User: How can a small protein cover a surface that mixes greasy side chains with histidines, serines and arginines? The target is a chemotaxis phosphatase CheX-like domain-containing protein from Pseudomonadota.

Target sequence: MIISPNARDSLERMAVQGLRDAFARPDGGLPDVARVDDPGQGAGSHMVVLMIVSNHLRLVMALHVPDTAASRAYFVPQGLPAGTAAERDRVFRDALSERGNMCCGMVNRALGRFFRHTGMSTPHTIDSRSGPHLRALPHQHLAHFELAAGDAVIVRASLCVDAHEPLDFDWHDEAPAETAGELELF

Starting minibinder: MVVIIKVESAGNRIISAIVEDDDDPDKEYIILVLIGNIEGKFTVSGAAADEDYKLLKPLSVVIDGNTITITFEDDDGDELIVIIKIKDDSN

Predicted starting complex, target first:
Amino acid sequence: MIISPNARDSLERMAVQGLRDAFARPDGGLPDVARVDDPGQGAGSHMVVLMIVSNHLRLVMALHVPDTAASRAYFVPQGLPAGTAAERDRVFRDALSERGNMCCGMVNRALGRFFRHTGMSTPHTIDSRSGPHLRALPHQHLAHFELAAGDAVIVRASLCVDAHEPLDFDWHDEAPAETAGELELF
Amino acid sequence: MVVIIKVESAGNRIISAIVEDDDDPDKEYIILVLIGNIEGKFTVSGAAADEDYKLLKPLSVVIDGNTITITFEDDDGDELIVIIKIKDDSN
Repeated sequence: MIISPNARDSLERMAVQGLRDAFARPDGGLPDVARVDDPGQGAGSHMVVLMIVSNHLRLVMALHVPDTAASRAYFVPQGLPAGTAAERDRVFRDALSERGNMCCGMVNRALGRFFRHTGMSTPHTIDSRSGPHLRALPHQHLAHFELAAGDAVIVRASLCVDAHEPLDFDWHDEAPAETAGELELF
Repeated sequence: MVVIIKVESAGNRIISAIVEDDDDPDKEYIILVLIGNIEGKFTVSGAAADEDYKLLKPLSVVIDGNTITITFEDDDGDELIVIIKIKDDSN
């Protein structure tokens, strides 16, 4: 199956916008999102995987977070220092799963403009060492992104798309026109 | 080696498991399966790796009703057979 350059770029823009929405700071600041060649699979970190399925494609997003002070400060509410390692890890995984849900929810809504009957999985947390499994899945497009807050990397993400038929569409990261009481002519 | 995984629903689902080899407790497999369900039709993709994260070769996927069978082969030619049984909501 062949994904057109327009569809490929559109899928990447959807992923980037989903990441920006999901990882916006409380003060309204947006993370820097950059495409990277290396998925950054590191030992001892978690990966959250979600998928979106339709008759036309399967889209997988994987989010993985280095276990660093910067990443934990970004995800974990301040004032929760006293848990066991297991309790802190669960809070971290739950926060990452929530952000994955937000990211993929945006992507799913964007895909819904072009495809009927899309469905999203629930988040699934796996060991980040499962990165090679993403490359082994059937796909026509695989892209990796890095999110940074200042100089610190906070999240790495992967987009893996398997098309069931030729895909050609054009999506831009501007919000669709919303009719808040306005009449759309047609 | 045969691994049986039972799941409670037929929705869109990601399944992962780490299993030890039956004959060699120092060998393990890391399994990832993606199941899509669009109006009752399953789509299935799977990947597996050994304990060194070396990928197994996918051989086949068979879907028979609510039973999905995925077969992989390691470098030694040994098979890993993953059987996923999706619970029928008939209780």

Advisor: It has to bury the nonpolar groups while leaving partners for the polar ones. The target's strands present V49, M51 and V53 along with R58 and H124, and a helix presents P132, H133 and A136. Every structure and outcome here is computed, with the interface judged by prediction rather than measurement. Each candidate is built on and compared with the incumbent, the best design so far.

User: What does L34T+I35A do in the binder's third strand?

Advisor: It is predicted to be very harmful. L34 originally rests against target R58 and L137, while I35 only grazes target M51. With both shortened, no reliable complex emerges. Lost nonpolar bulk is a plausible cause, though neither substitution is isolated.

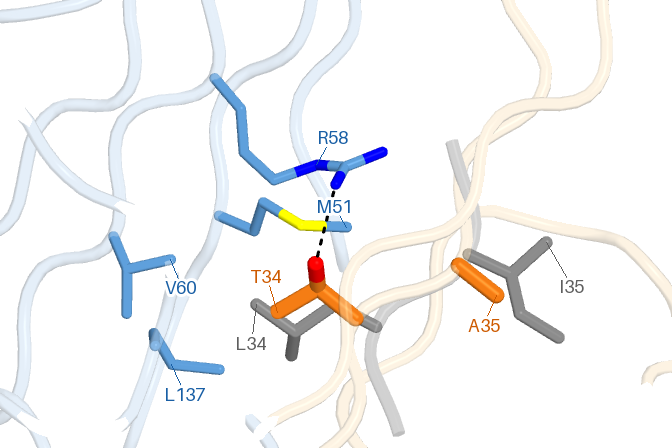
L34T+I35A near target M51, R58 and L137, with old side chains gray, new ones orange and target residues blue. These views use one predicted model apiece and draw its polar contacts as dashes; the discussion ignores those that don't recur across predictions.

User: And L34V+A47Y?

Advisor: Computed binding goes down. V34 keeps leucine's partners and adds target M51. Y47, in the fourth strand, reaches beyond target H133 to A136 and L137 and hydrogen-bonds to S130. However, binder I30 and L32 lose their hold on H133, suggesting that the large ring displaces existing contacts.

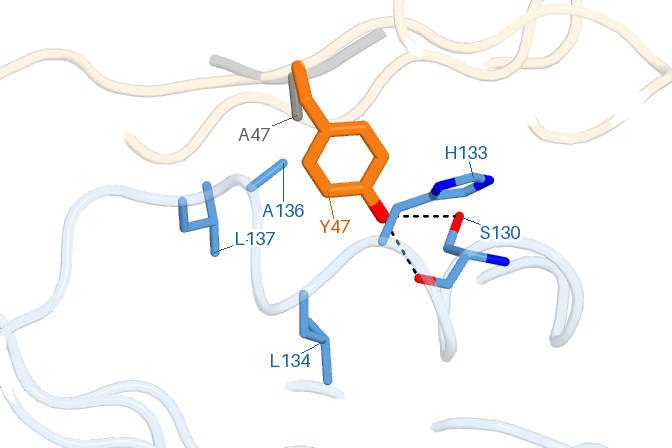
A47Y beside target S130, H133, A136 and L137.

User: What about I14N+I15K+I31T?

Advisor: This is predicted to weaken binding greatly, and the binder cannot be placed with confidence. In the incumbent's second strand, I14 nestles against target V49, L50, M51 and H124, whereas I15 and I31 hardly meet the target. Asparagine probably suits that greasy patch poorly, and removing three isoleucines may also unsettle the binder's sheet.

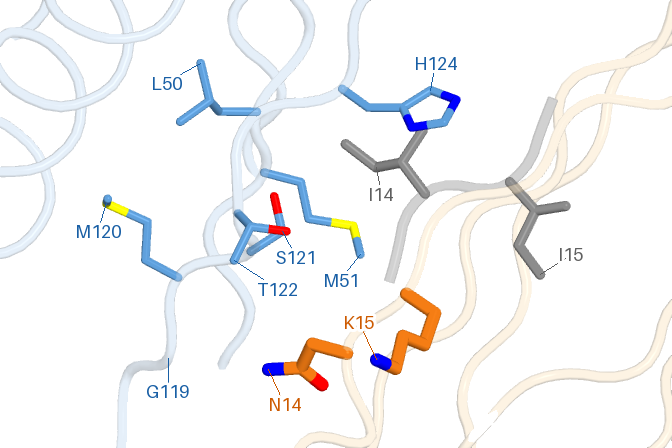
I14N+I15K laid onto the earlier design's pose, near target L50, M51 and H124.

User: How does S16T+T43M+A47Q fare?

Advisor: It is predicted to be harmful. In the fourth strand, M43 reaches target H164, and Q47 adds target A136 and L137. In the second, T16 still touches target I126 but lacks serine's hydrogen bond to H124. Binder S45 also leaves target P138, and the added packing apparently fails to repay these losses.

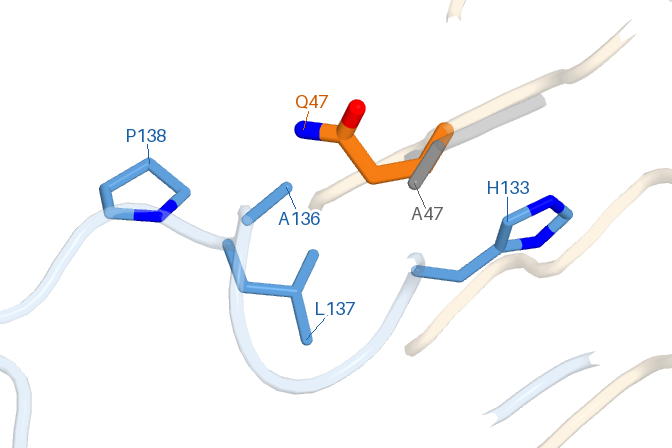
A47Q with target H133, A136, L137 and P138.

User: What happens with N12R+A48I+Y53I?

Advisor: Computed binding falls. Loop residue R12 keeps target V53 and S121 and adds G119 and M120, while I48 stays peripheral. In the fifth strand, I53 touches target P132 in place of R129. Binder S16 again loses its hydrogen bond, which may contribute.

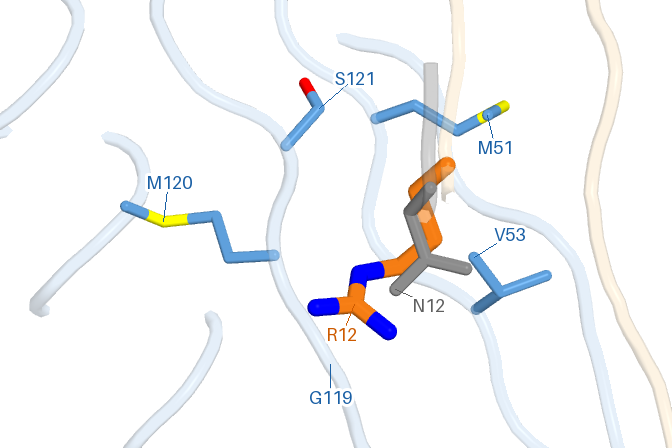
N12R beside target V53, G119, M120 and S121.

User: What does L34I+A47T do?

Advisor: Computed binding drops sharply, leaving no dependable bound arrangement. The incumbent sets L34 against target R58 and L137, and A47 against target H133. Both replacements branch next to the backbone, so shape may matter here as well as greasiness.

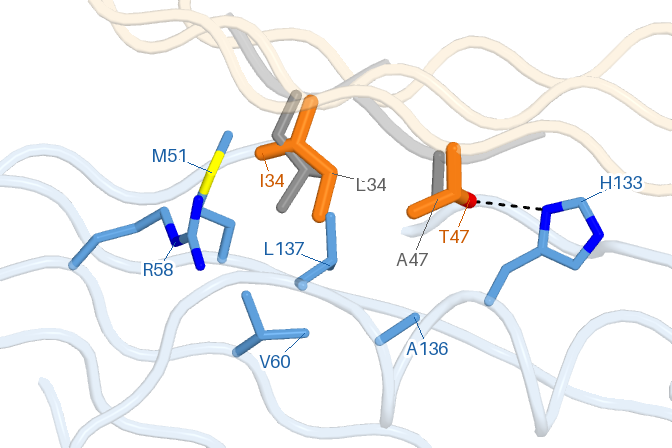
L34I+A47T near target R58, H133 and L137.

User: And S16L+A49I+Y53D?

Advisor: This candidate is predicted to weaken binding. L16 stays against target I126 but has no hydroxyl for H124. Both I49, in the fourth strand, and D53 meet target P132, and the tyrosine's contact with R129 disappears. The missing hydrogen bond is again a suspect, among several changes.

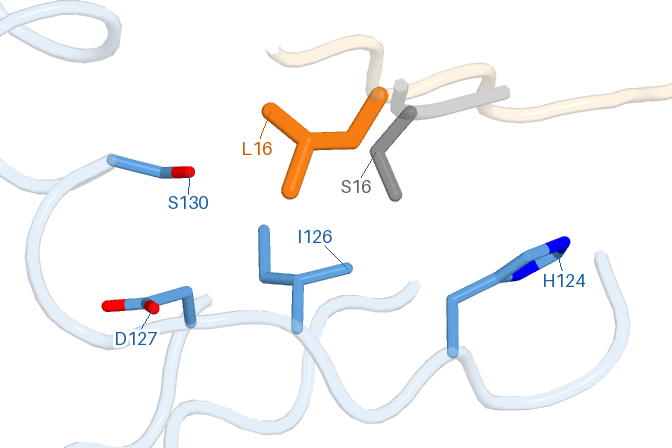
S16L near target H124, I126 and S130.

User: How about N12I+I14H+Y53Q?

Advisor: It is predicted to be severely harmful, with no trustworthy placement on the target. The incumbent has N12 beside target V53 and S121, and Y53 against target R129. Histidine at 14 would bring a polar ring to the target's V49, L50 and M51 patch, a likely mismatch, although the other substitutions may share the blame.

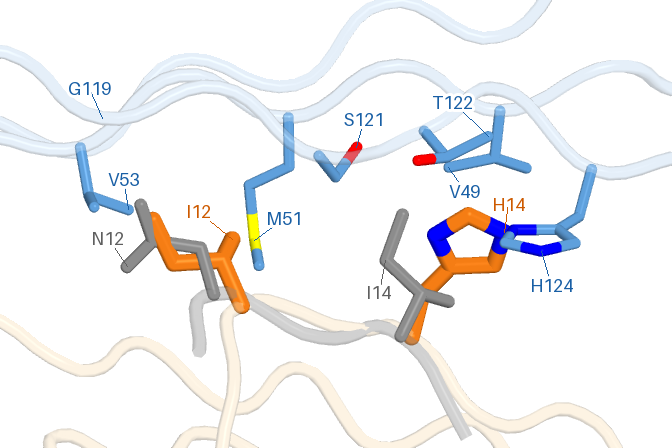
I14H+N12I near target V49, M51, V53 and S121.

User: What comes of I30S+L34Y+A48K?

Advisor: Computed binding goes far down, and the complex is too uncertain to show new contacts. Serine shrinks a third-strand side chain that lies against target H133, and lysine adds charge at the fringe. Tyrosine may be too bulky for leucine's place by target R58 and L137, but these effects cannot be separated.

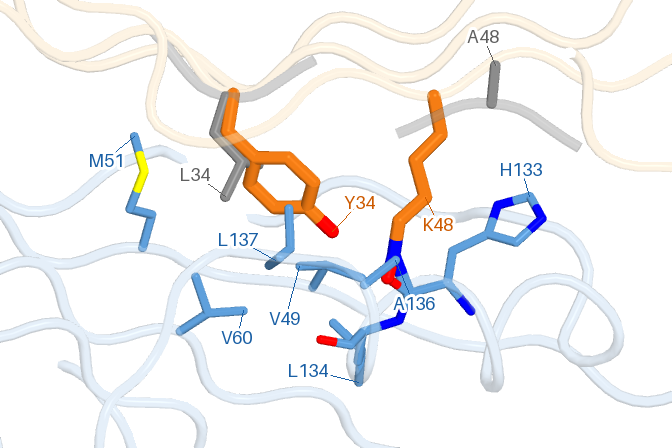
L34Y+A48K near target M51, V60, H133 and L137.

User: What about R13V+Y53D+L80F?

Advisor: It is predicted to be helpful and becomes the incumbent. D53 trades tyrosine's packing against target R129 for a hydrogen bond to target H133, a natural partner for a carboxylate. V13 only skims the target, and F80, in the eighth strand, makes no lasting contact. Binder S16 switches its hydrogen bond from target H124 to S130, binder I18 meets target R129, and binder I30 moves from target H133 to S130. Y53D also appears in a losing candidate, so it cannot simply take the credit.

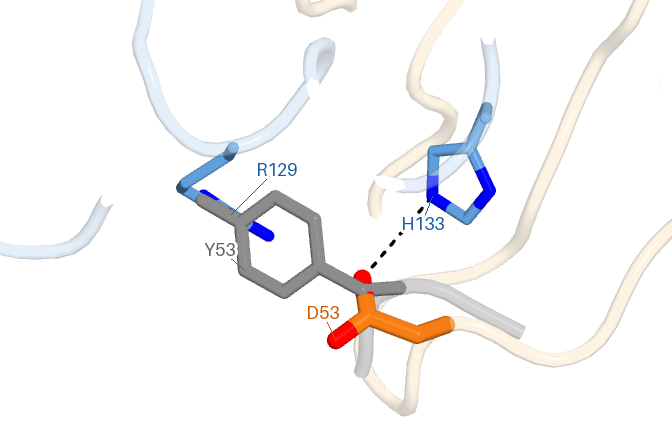
Y53D beside target R129 and H133.

User: How does I14H+S16Y+G46L fare?

Advisor: It is predicted to weaken binding drastically, and no reliable complex forms. Histidine again replaces the isoleucine on the target's nonpolar patch, while tyrosine replaces the small serine bonded to target S130. Leucine adds fourth-strand bulk where glycine only brushes target L137. Both polarity and crowding are plausible causes.

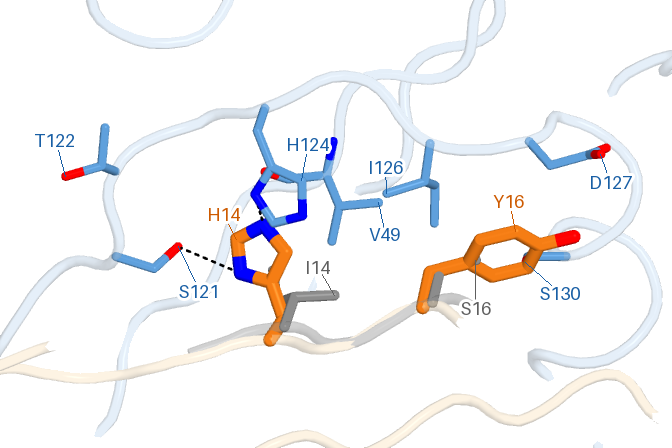
I14H+S16Y near target V49, H124, I126 and S130.

User: And I18P+I30D+A49I?

Advisor: Computed binding falls steeply. P18 loses isoleucine's contacts with target D127 and R129, and proline may distort the second strand. D30 gives up packing against target R129 and S130 for a backbone hydrogen bond to H133. I49 adds target P132, but binder E28 loses its salt bridge to R129 and binder S16 its bond to S130. The grip on this target loop seems to loosen as a whole.

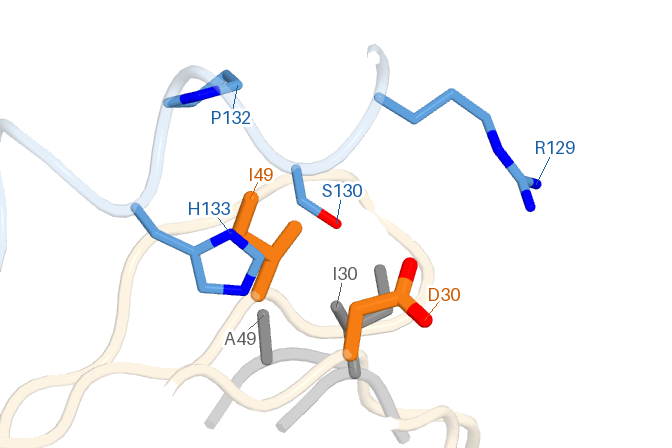
I30D+A49I with target R129, S130, P132 and H133.

User: What does V13R+L55E do?

Advisor: Computed binding goes up, and both substitutions carry forward. E55, in the fifth strand, keeps leucine's packing against target H133 and A136 and adds a hydrogen bond to H133. The restored R13 stays marginal, while binder I30 regains target H133 and binder S45 regains target P138. The new bond is a reasonable explanation, though it is not isolated.

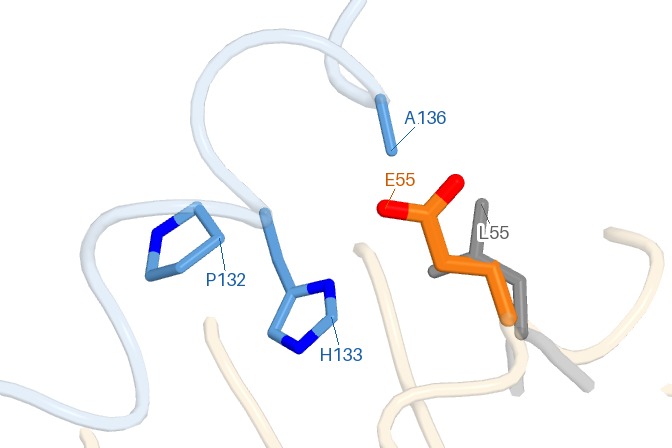
L55E beside target P132, H133 and A136.

User: What happens with I18E+L34I+E39N?

Advisor: It is predicted to be very harmful. E18 forms a salt bridge with target R129 but also sits near the like charge of target D127. I34 keeps target M51 and L137 yet loses R58, and binder L32 and A47 both leave L137. Loop residue N39 loses a faint contact with target H117. Repulsion and a poorer fit at 34 may outweigh the gains, which include a salt bridge from binder D53 to R129.

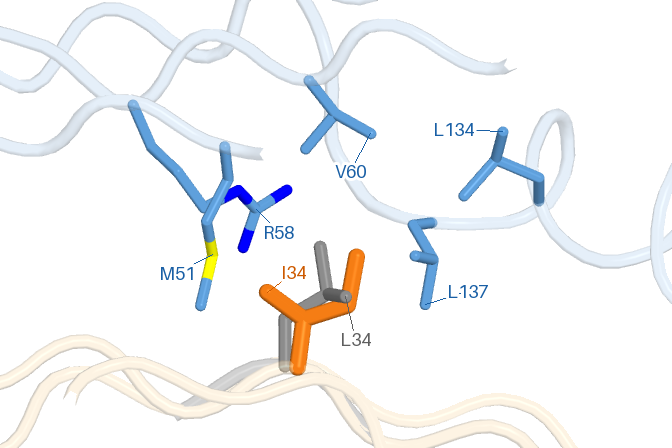
L34I near target M51, R58 and L137.

User: How about R13A+G36E+E51K?

Advisor: This is predicted to weaken binding. In the third strand, where glycine scarcely reaches the target, E36 meets target V53 and R58 and hydrogen-bonds to H164. A13 and K51 remain peripheral. Binder N12 loses its packing against target S121, as does binder E55 against target H133, but the contacts do not clearly explain the decline.

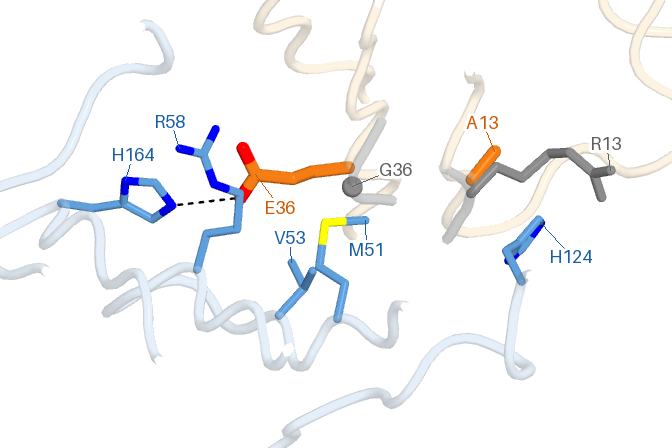
G36E+R13A near target M51, V53, R58 and H164.

User: And I38S+D53Y+E55L?

Advisor: It is predicted to strengthen binding and becomes the incumbent. In the third strand, I38 lies against target V53 and S54. Serine keeps S54 and hydrogen-bonds to both the backbone and side chain of target N55, which suggests that this edge suits a small polar group. The restored Y53 and L55 give up the acids' hydrogen bonds to target H133, with tyrosine covering target R129, S130 and H133, and leucine target P132 and A136. Binder S16 bonds to target H124 again, and binder N12 gains a bond to the backbone of target G119.

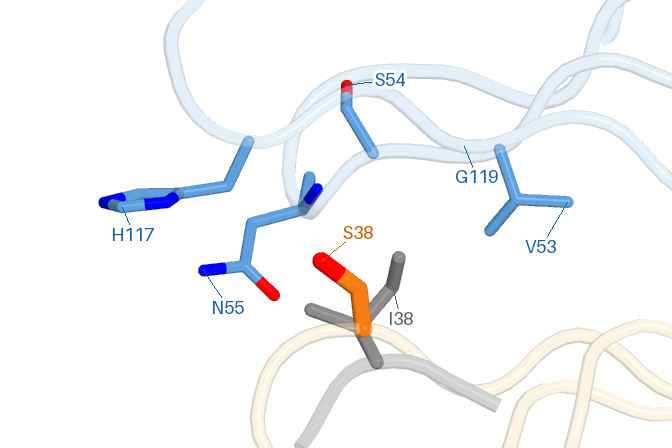
I38S beside target V53, S54 and N55.

User: Which design is best overall?

Advisor: That incumbent is, with a confidently modelled interface and computed binding far above the start. After the reversions, it differs from the start only by I38S+L80F. The share of each is unresolved, and contacts reveal no role for F80.

Final minibinder: MVVIIKVESAGNRIISAIVEDDDDPDKEYIILVLIGNSEGKFTVSGAAADEDYKLLKPLSVVIDGNTITITFEDDDGDEFIVIIKIKDDSN

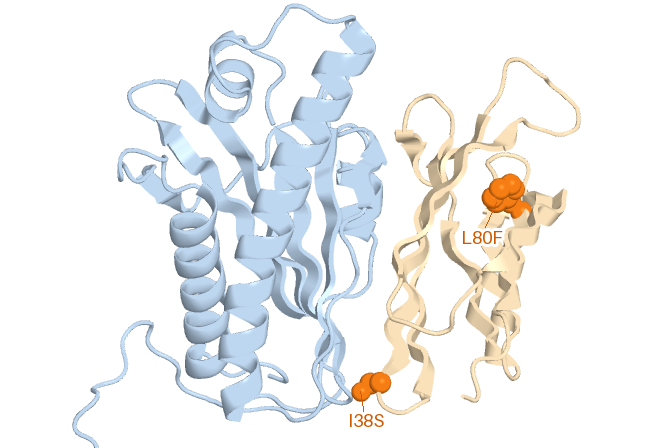
The whole final complex, with the target pale blue, the binder pale orange and the I38S+L80F side chains as orange spheres.

User: What does this target want from a binder?

Advisor: The predictions favor a nonpolar center, with binder I14 on target V49, L50 and M51, and binder L34 against target M51, R58 and L137. Around it they favor small hydrogen-bonding side chains: binder S16 for target H124 or S130, S38 for target N55, S45 for target R58, and N12 for the backbone of target G119. Binder I30, L32, A47 and A49 surround target H133. Binder positions 53 and 55 are more permissive, accepting acids that bond to H133, although the best design packs tyrosine and leucine there.

The predictions disfavor candidates with polar residues at binder position 14, any tested replacement of L34, even isoleucine, larger side chains at 16 or 47, proline or glutamate at 18, and serine or aspartate at 30. These substitutions all come in combinations, so each warning is an inference. Extra contacts seem to be of little value when they cost the central packing or leave a hydrogen bond unreplaced.